The starting nanobody covers two neighbouring patches on YdaS, the antitoxin of the YdaST toxin-antitoxin system from Hyphomicrobiales. One consists of the target's N-terminal strand and nearby helical residues, which meet CDR1 and CDR3. The other is a loop near the C-terminus, met mainly by CDR2. Nothing here is measured in a laboratory: structures and outcomes alike are computed predictions.

Target sequence: MLRMTRAELHELVWSKPMTEIARLYGVRDQHVAQACDAHEIARPRPGHWQKVEHGKSVETAALDNKNHSPEAIIIIEPAVGRPGRLQWGDEDDAAKRRAA

Starting binder sequence: EVQLVESGGGLVQAGESLRLSCAASGSTDSIPQMGWYRQPPGKQREGVAAINSDGETKYAESVKGRFAISKANAKNTVYLQMNSLRPEDTAVYYCKVTGILRSYWGQGTQVTVSS

Backbone model:
Amino acid sequence: MLRMTRAELHELVWSKPMTEIARLYGVRDQHVAQACDAHEIARPRPGHWQKVEHGKSVETAALDNKNHSPEAIIIIEPAVGRPGRLQWGDEDDAAKRRAA
Amino acid sequence: EVQLVESGGGLVQAGESLRLSCAASGSTDSIPQMGWYRQPPGKQREGVAAINSDGETKYAESVKGRFAISKANAKNTVYLQMNSLRPEDTAVYYCKVTGILRSYWGQGTQVTVSS
Repeated sequence: MLRMTRAELHELVWSKPMTEIARLYGVRDQHVAQACDAHEIARPRPGHWQKVEHGKSVETAALDNKNHSPEAIIIIEPAVGRPGRLQWGDEDDAAKRRAA
Repeated sequence: EVQLVESGGGLVQAGESLRLSCAASGSTDSIPQMGWYRQPPGKQREGVAAINSDGETKYAESVKGRFAISKANAKNTVYLQMNSLRPEDTAVYYCKVTGILRSYWGQGTQVTVSS
């Protein structure tokens, strides 16, 4: 069970592609998208991450708090049979490889 | 905001055991991963052990078979059982909590293993 605030889900979906979120946290990208739609969280449009990759200017859509609080709790169910990945990448070894 | 409370360090003789603990509080968010890092004297900080929310674990090769990581799910608490301690295990041990958006580090606890 993946639990966070609405504001955090907004930041998450604008920080990395849905497929990466699904892989890291053992959830289905469809369920992440459904949670965003149900809580009025704008999602990146198709092609957004390609623009980012090619250095093009992009804007993050604002979080509209008219009907939902940024502190509202979002729960996303785990994908059956797909555990999340261990993130050894925040360790010093991953940072050293990137800096080299 | 996540607050970390570490305990369990100290001075022991080679061959003895210690158990470290780290409790995370201050957020209702899921914690995808918790773990332990250590910094030996005069060396860079290195990973020791990690455990994710599914119970999968990873260990540094130098501690496999001697150290065991575990967690108490209801308390967001991670433990490191350190058995058969050696002088080269002497280090400051840091709890690390990997949140959804950012990571948090404990203040560190000294473990000293004398021969």

Numbering is sequential along each chain and follows no antibody scheme. Each variant is made from, and compared with, the best design so far, called the template.

## Variant 1: Ser30 and Glu56

The binder takes alanine in place of Ser30 and tyrosine in place of Glu56. Ser30 hydrogen-bonds to the backbone of target Met1 and Arg3 and lies against Leu2, while Glu56 rests on target Pro83. This variant is predicted to bind far less tightly than the template. It cannot be placed reliably on the target. Losing the serine hydroxyl is a plausible cause, although the tyrosine may contribute.

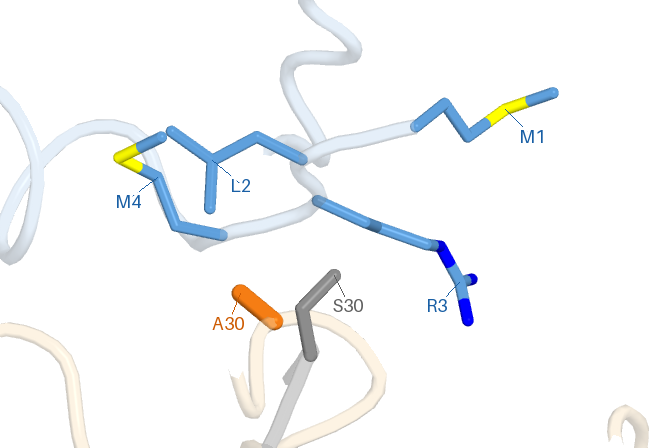
Alanine in place of Ser30 near target Met1 to Met4, with the old side chain gray, the new one orange and target residues blue. Only one of the repeated predictions is pictured each time, with dashes for its possible hydrogen bonds; the discussion ignores those that don't recur across predictions.

## Variant 2: Asn52 and Glu56

Glutamate in place of Asn52 accompanies glycine in place of Glu56, the neighbour of target Pro83. Asn52 hydrogen-bonds to the backbone of target Gly84 and contacts Leu86. Checked in silico, the pair looks like a large downgrade. No dependable complex emerges. Glutamate lacks the amide's hydrogen-bond donor and glycine removes a packing surface, so either could loosen the hold on the target loop.

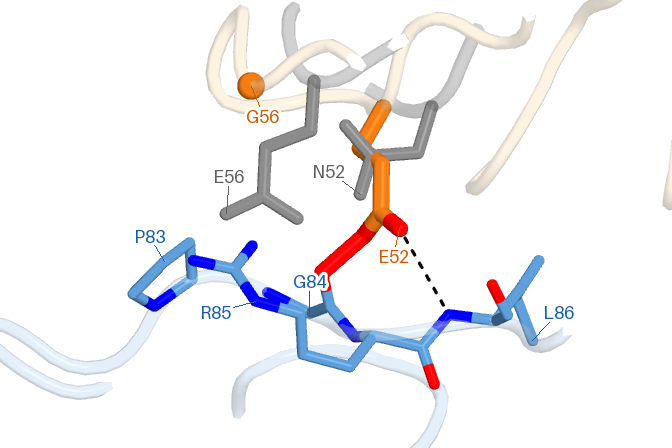
Glutamate in place of Asn52 and glycine in place of Glu56, beside target Pro83 to Leu86.

## Variant 3: Asn52 and Thr57

Methionine in place of Asn52 changes the partner of target Gly84, and isoleucine in place of Thr57 changes a residue that grazes target Leu86. Carrying both, the binder is predicted to bind far worse than the template. Its position is uncertain, but added hydrophobic surface apparently cannot stand in for the amide's hydrogen bond.

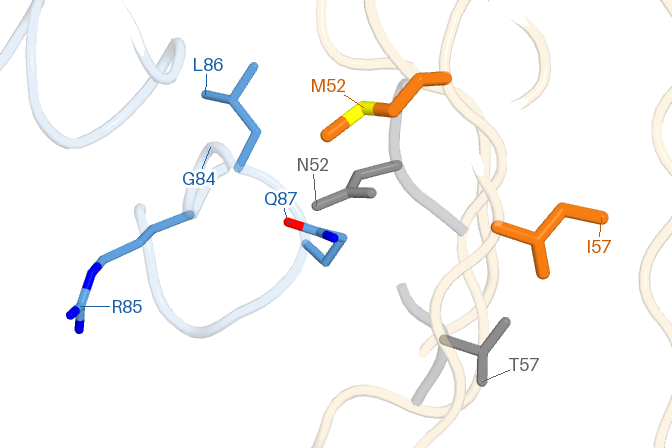
Methionine in place of Asn52 and isoleucine in place of Thr57, beside target Gly84 to Gln87.

## Variant 4: Tyr59

The edit is tryptophan in place of Tyr59, a CDR2 residue without consistent target contact. This variant is predicted to bind more tightly and becomes the template. The new indole only brushes target Trp88. A larger ring may extend the interface's edge, but so faint a contact does not fully explain the gain.

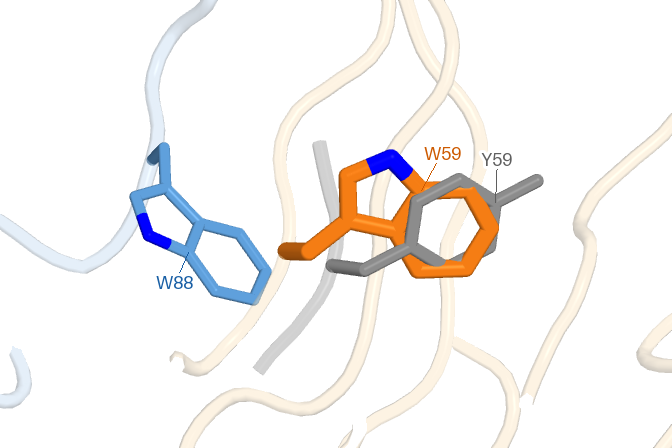
Tryptophan in place of Tyr59, with target Trp88.

## Variant 5: Ser30

Asparagine in place of Ser30 alters only the residue bonded to the backbone of target Met1 and Arg3. In silico, this looks like a severe downgrade. No binding arrangement is well defined. Since asparagine can also hydrogen-bond, the site probably requires serine's small size and short reach as well as its polarity.

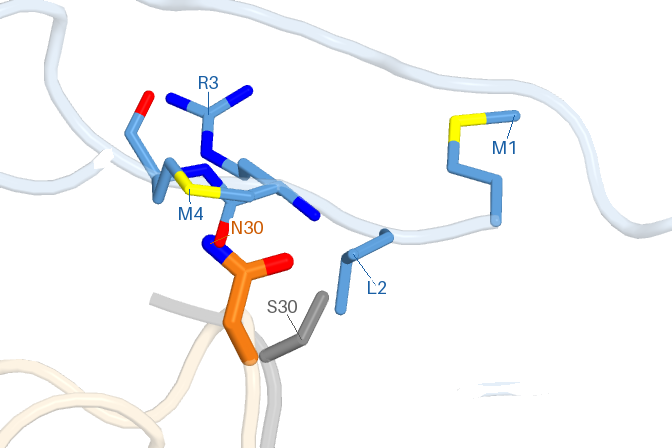
Asparagine in place of Ser30, laid onto the earlier design's pose beside target Met1 to Met4.

## Variant 6: Ser30 and Leu101

Arginine in place of Ser30, against the target's N-terminal strand, comes with phenylalanine in place of Leu101, which nestles against target Glu8, Glu11 and Leu12. With these edits, the binder is expected to bind far worse than the template. Its contacts are unresolved. Both replacements are bulkier, and either may crowd its site.

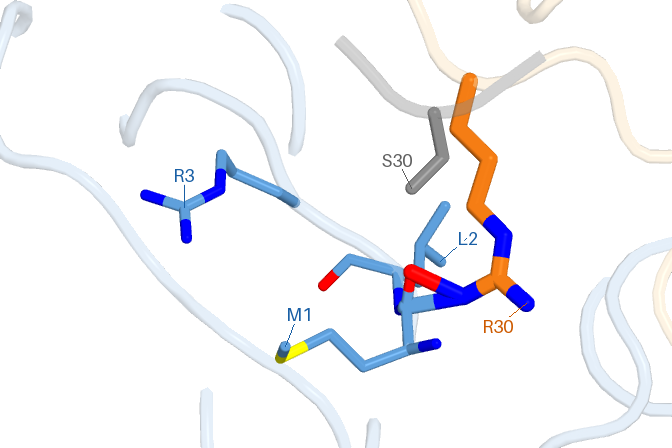
Arginine in place of Ser30, with target Met1, Leu2 and Arg3.

## Variant 7: Gln33 and Ile100

The edits are isoleucine in place of Gln33 and methionine in place of Ile100. Gln33 lies along target Leu86 and Gln87, bonding to the latter's backbone. Ile100 contacts target Leu2, Met4 and Leu12, and its backbone bonds to target Tyr25. The variant is predicted to bind much less tightly than the template. It finds no trustworthy placement. Isoleucine cannot supply glutamine's side-chain hydrogen bond, though the flexible methionine may share responsibility.

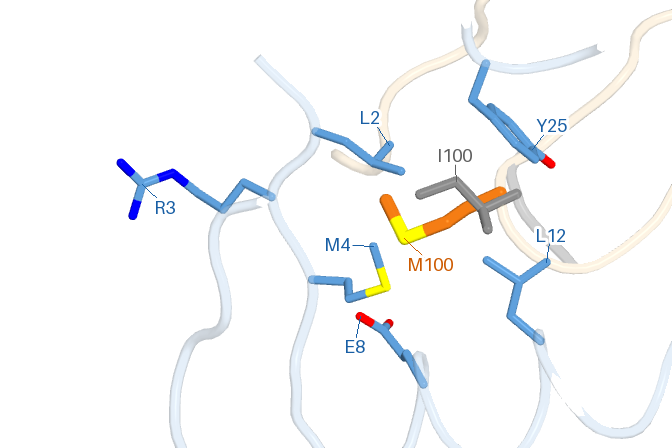
Methionine in place of Ile100, with target Leu2, Met4, Leu12 and Tyr25.

## Variant 8: Asp54 and Arg102

This variant has leucine in place of Asp54 and tyrosine in place of Arg102. Asp54 contacts target Pro83 and bonds to the Gly84 backbone, whereas Arg102 skims target Glu11. Checked computationally, the pair looks like a major downgrade. The complex is too uncertain to interpret, but losing the aspartate's hydrogen bond or the arginine's favourable charge could matter.

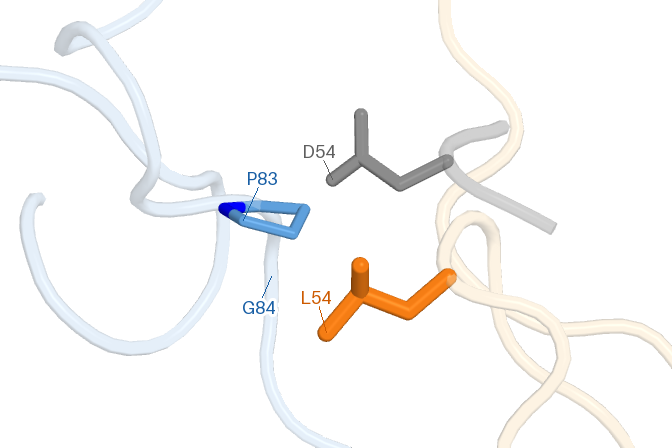
Leucine in place of Asp54, with target Pro83 and Gly84.

## Variant 9: Asp29 and Ile100

Threonine in place of Asp29 accompanies phenylalanine in place of Ile100. The aspartate sits near target Glu8, also negative, and the isoleucine lies among target Leu2, Met4 and Leu12. Carrying both edits, the binder is predicted to bind far better and becomes the template.

Thr29 rests against target Arg3 and Met4. Phe100 contacts target Leu2, Met4 and Tyr25, giving up the Leu12 contact and the backbone bond to Tyr25. Binder Ser30 shifts its packing from target Leu2 to Arg3, and framework Tyr37 and Gly47 gain hydrogen bonds to target Asp92. Relief of charge repulsion and aromatic packing on a hydrophobic patch are both plausible, and their shares cannot be separated.

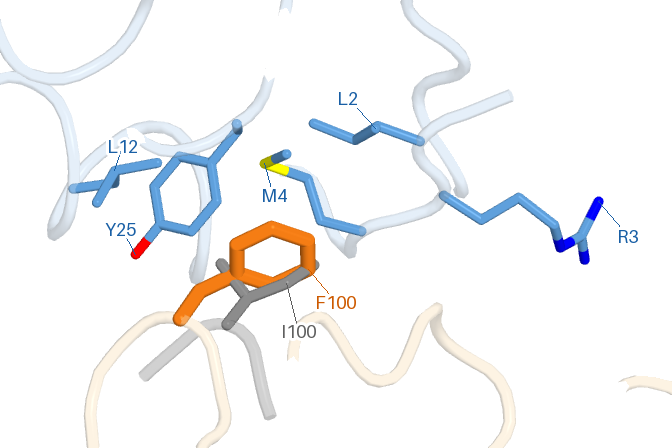
Phenylalanine in place of Ile100, with target Leu2, Met4, Leu12 and Tyr25.

## Variant 10: Gln33 and Asp54

Alanine in place of Gln33 and isoleucine in place of Asp54 change the side chains bonded to the target backbone at Gln87 and Gly84. This variant is predicted to bind far less tightly than the template. Ala33 hardly reaches target Leu86, and Ile54 retains only the packing against target Pro83. Both hydrogen bonds vanish, as do the framework contacts with target Asp92, suggesting that polar anchors help position this whole target segment.

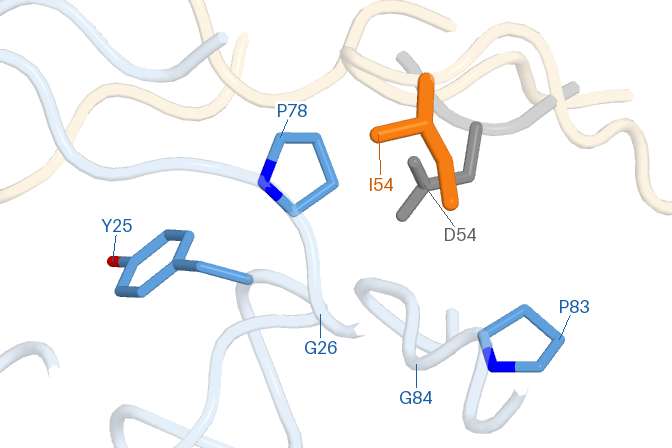
Isoleucine in place of Asp54, with target residues including Pro83 and Gly84.

## Variant 11: Thr28 and Ser30

Leucine in place of Thr28 joins glycine in place of Ser30. The threonine lightly meets target Arg3 and Ile73, while the serine bonds to the target's N-terminal backbone. In silico, the combination looks like a steep downgrade. Its docking is unsettled. Loss of the hydroxyl would fit the other Ser30 variants, although the leucine's effect is unknown.

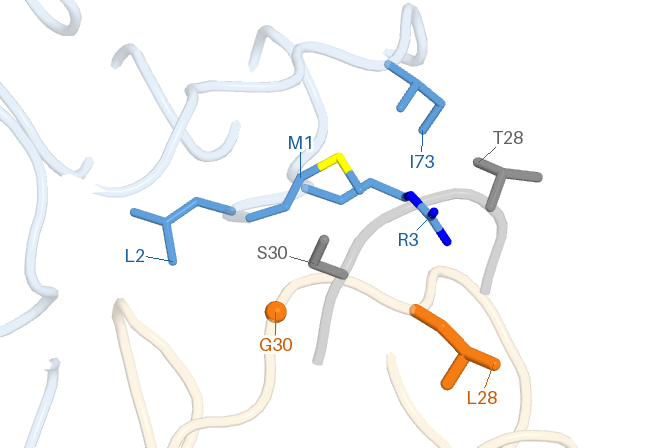
Leucine in place of Thr28 and glycine in place of Ser30, with target Met1 to Arg3 and Ile73.

## Variant 12: Pro32

Leucine in place of Pro32 replaces a ring that lies against target Tyr25. Carrying this edit, the binder is expected to bind much worse than the template. No reliable contacts can be assigned. Proline probably both shapes CDR1 and offers the tyrosine a compact surface, which the longer, more flexible leucine may not reproduce.

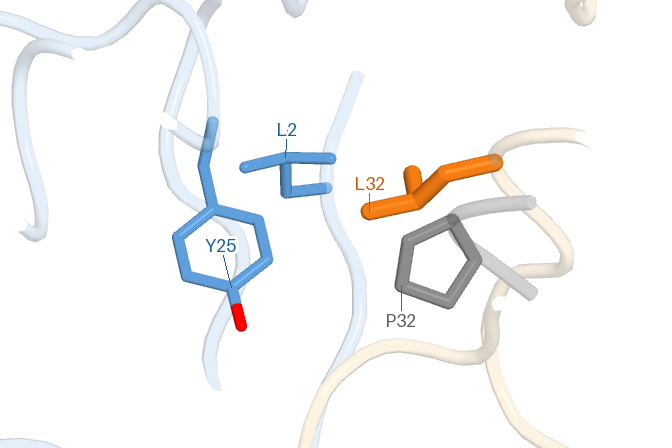
Leucine in place of Pro32, with target Leu2 and Tyr25.

## Variant 13: Ala50 and Thr98

The binder takes tyrosine in place of Ala50, which abuts target Trp88, and isoleucine in place of Thr98, which grazes target Gln87. The variant is predicted to bind less tightly than the template. Both positions keep their partners, but the framework loses its contacts with target Asp92. The bulky tyrosine may displace the target chain beyond Trp88, though neither edit is tested alone.

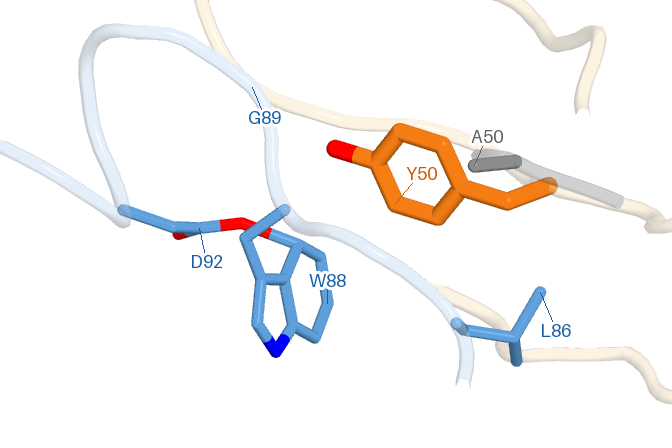
Tyrosine in place of Ala50, with target Leu86, Trp88, Gly89 and Asp92.

## Variant 14: Ile51 and Leu101

Leucine in place of Ile51 comes with arginine in place of Leu101. Ile51 scarcely meets target Leu86, while Leu101 contacts target Glu8, Glu11 and Leu12. Checked in silico, these edits look like a large downgrade. The binding geometry is undetermined. Despite its glutamates, this target site may prefer compact nonpolar packing to an opposite charge, although the CDR2 edit could also be responsible.

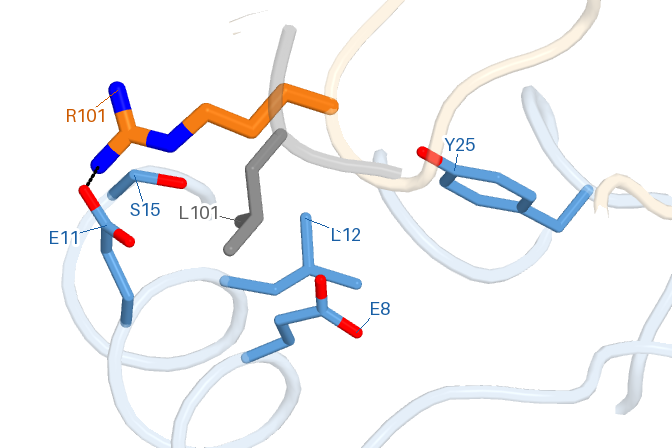
Arginine in place of Leu101, with target Glu8, Glu11 and Leu12.

## Variant 15: Thr29 and Asn52

The edits are phenylalanine in place of Thr29, which contacts target Arg3 and Met4, and aspartate in place of Asn52, the partner of target Gly84 and Leu86. With both, the binder is predicted to bind far worse than the template. No convincing complex forms. The ring may be too large, and aspartate, though shaped like asparagine, lacks its donor group.

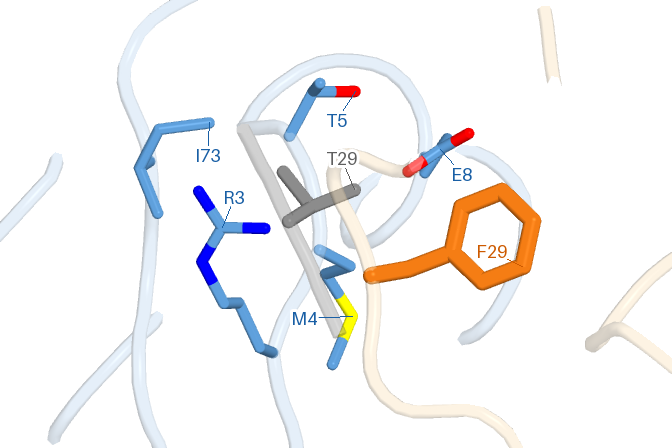
Phenylalanine in place of Thr29, with target Arg3, Met4 and Glu8.

## Variant 16: Thr29 and Lys58

Valine in place of Thr29, beside target Arg3 and Met4, accompanies glycine in place of Lys58, which leans on target Trp88. This variant is predicted to bind more tightly and becomes the template. Val29 keeps threonine's contacts, Gly58 only brushes target Leu86 and Trp88, and binder Tyr37 loses its packing against target Asp92 while keeping the hydrogen bond. Valine may suit the nonpolar Met4, or glycine may give Trp88 room; the contacts do not decide.

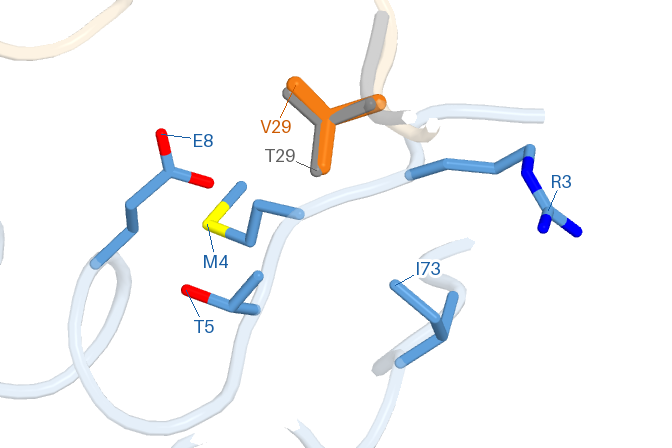
Valine in place of Thr29, with target Arg3, Met4 and Glu8.

## Variant 17: Val29

Tyrosine in place of Val29 again changes the residue against target Arg3 and Met4. Computationally, it looks like a substantial downgrade. Tyr29 leaves both partners and lies against target Glu8. The space beside the strand seems too small for a ring, consistent with the earlier phenylalanine variant.

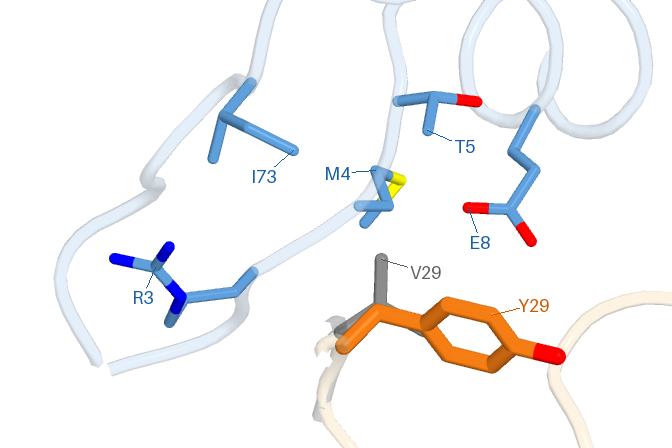
Tyrosine in place of Val29, with target Arg3, Met4 and Glu8.

## Variant 18: Asn52

Serine in place of Asn52 changes only the side chain bonded to target Gly84. Carrying it, the binder is predicted to bind far worse than the template. Ser52 loses that bond and merely skims target Leu86, while binder Thr28 regains a backbone bond to target Arg3. Serine is probably too short, and all the replacements here point to a need for both asparagine's reach and its amide.

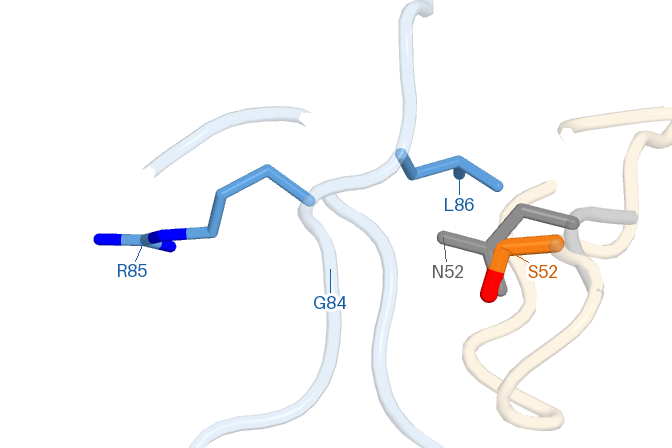
Serine in place of Asn52, with target Gly84, Arg85 and Leu86.

## Variant 19: Gly99

Leucine in place of Gly99 adds a side chain where CDR3 lightly meets target Tyr25. The variant is predicted to bind much less tightly than the template. Leu99 finds no lasting partner, and binder Leu101 loses contact with target Leu12. Glycine probably allows a loop shape that presents the following residues to the target.

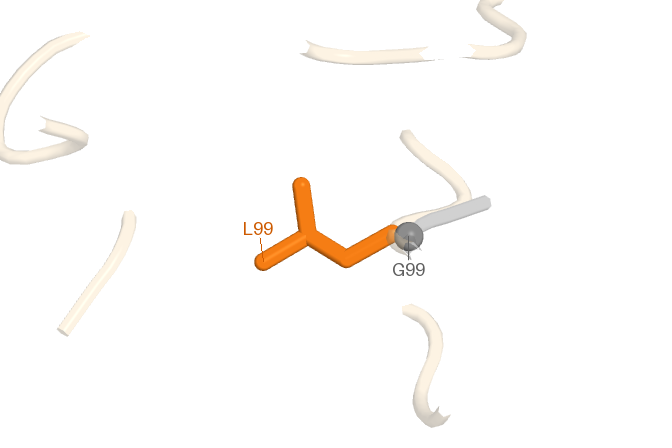
Leucine in place of Gly99, with no target residue near enough to draw.

## The resulting design

The best design is variant 16, predicted to bind far better than the start, with a confidently modelled interface. It carries valine in place of Asp29, glycine in place of Lys58, tryptophan in place of Tyr59 and phenylalanine in place of Ile100.

Final binder sequence: EVQLVESGGGLVQAGESLRLSCAASGSTVSIPQMGWYRQPPGKQREGVAAINSDGETGWAESVKGRFAISKANAKNTVYLQMNSLRPEDTAVYYCKVTGFLRSYWGQGTQVTVSS

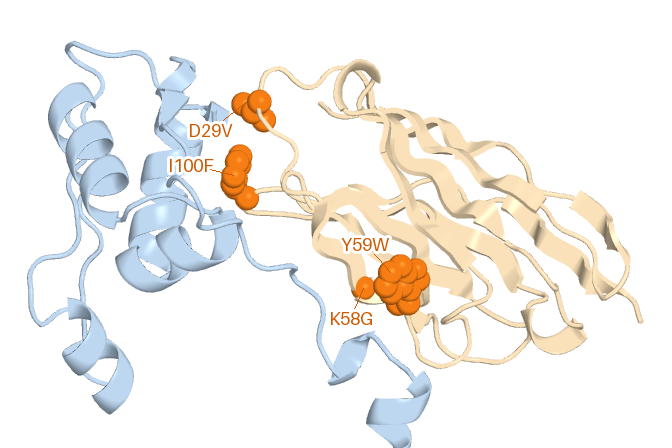
The final complex, with the target pale blue, the binder pale orange and side chains that differ from the start as orange spheres.

At the target's N-terminal patch, the predictions favor a compact CDR1: a small, uncharged, branched residue at binder position 29, serine at 30 to bond with the strand's backbone, and proline at 32 against target Tyr25. In CDR3 they favor glycine at 99, phenylalanine at 100 against target Leu2, Met4 and Tyr25, and leucine at 101 against the helix bearing target Leu12.

Along the target's C-terminal loop, they favor polar side chains that reach the backbone: binder Gln33 for target Gln87, and binder Asn52 and Asp54 for target Gly84. Around target Trp88, the preferred binder has small residues at 50 and 58 and tryptophan at 59. Beyond that, framework Tyr37 and Gly47 bond to target Asp92, and framework Glu61 and Glu46 meet target Asp93 and Ala94, respectively.

The predictions argue against rings, and probably negative charge, at binder position 29, against added bulk at 30, 32 or 99, and against trading backbone-binding polar groups for hydrophobic surface. The evidence is firmest at binder positions 29, 30, 32, 52, 59 and 99, where edits occur alone; the other preferences rest on paired edits and modelled contacts.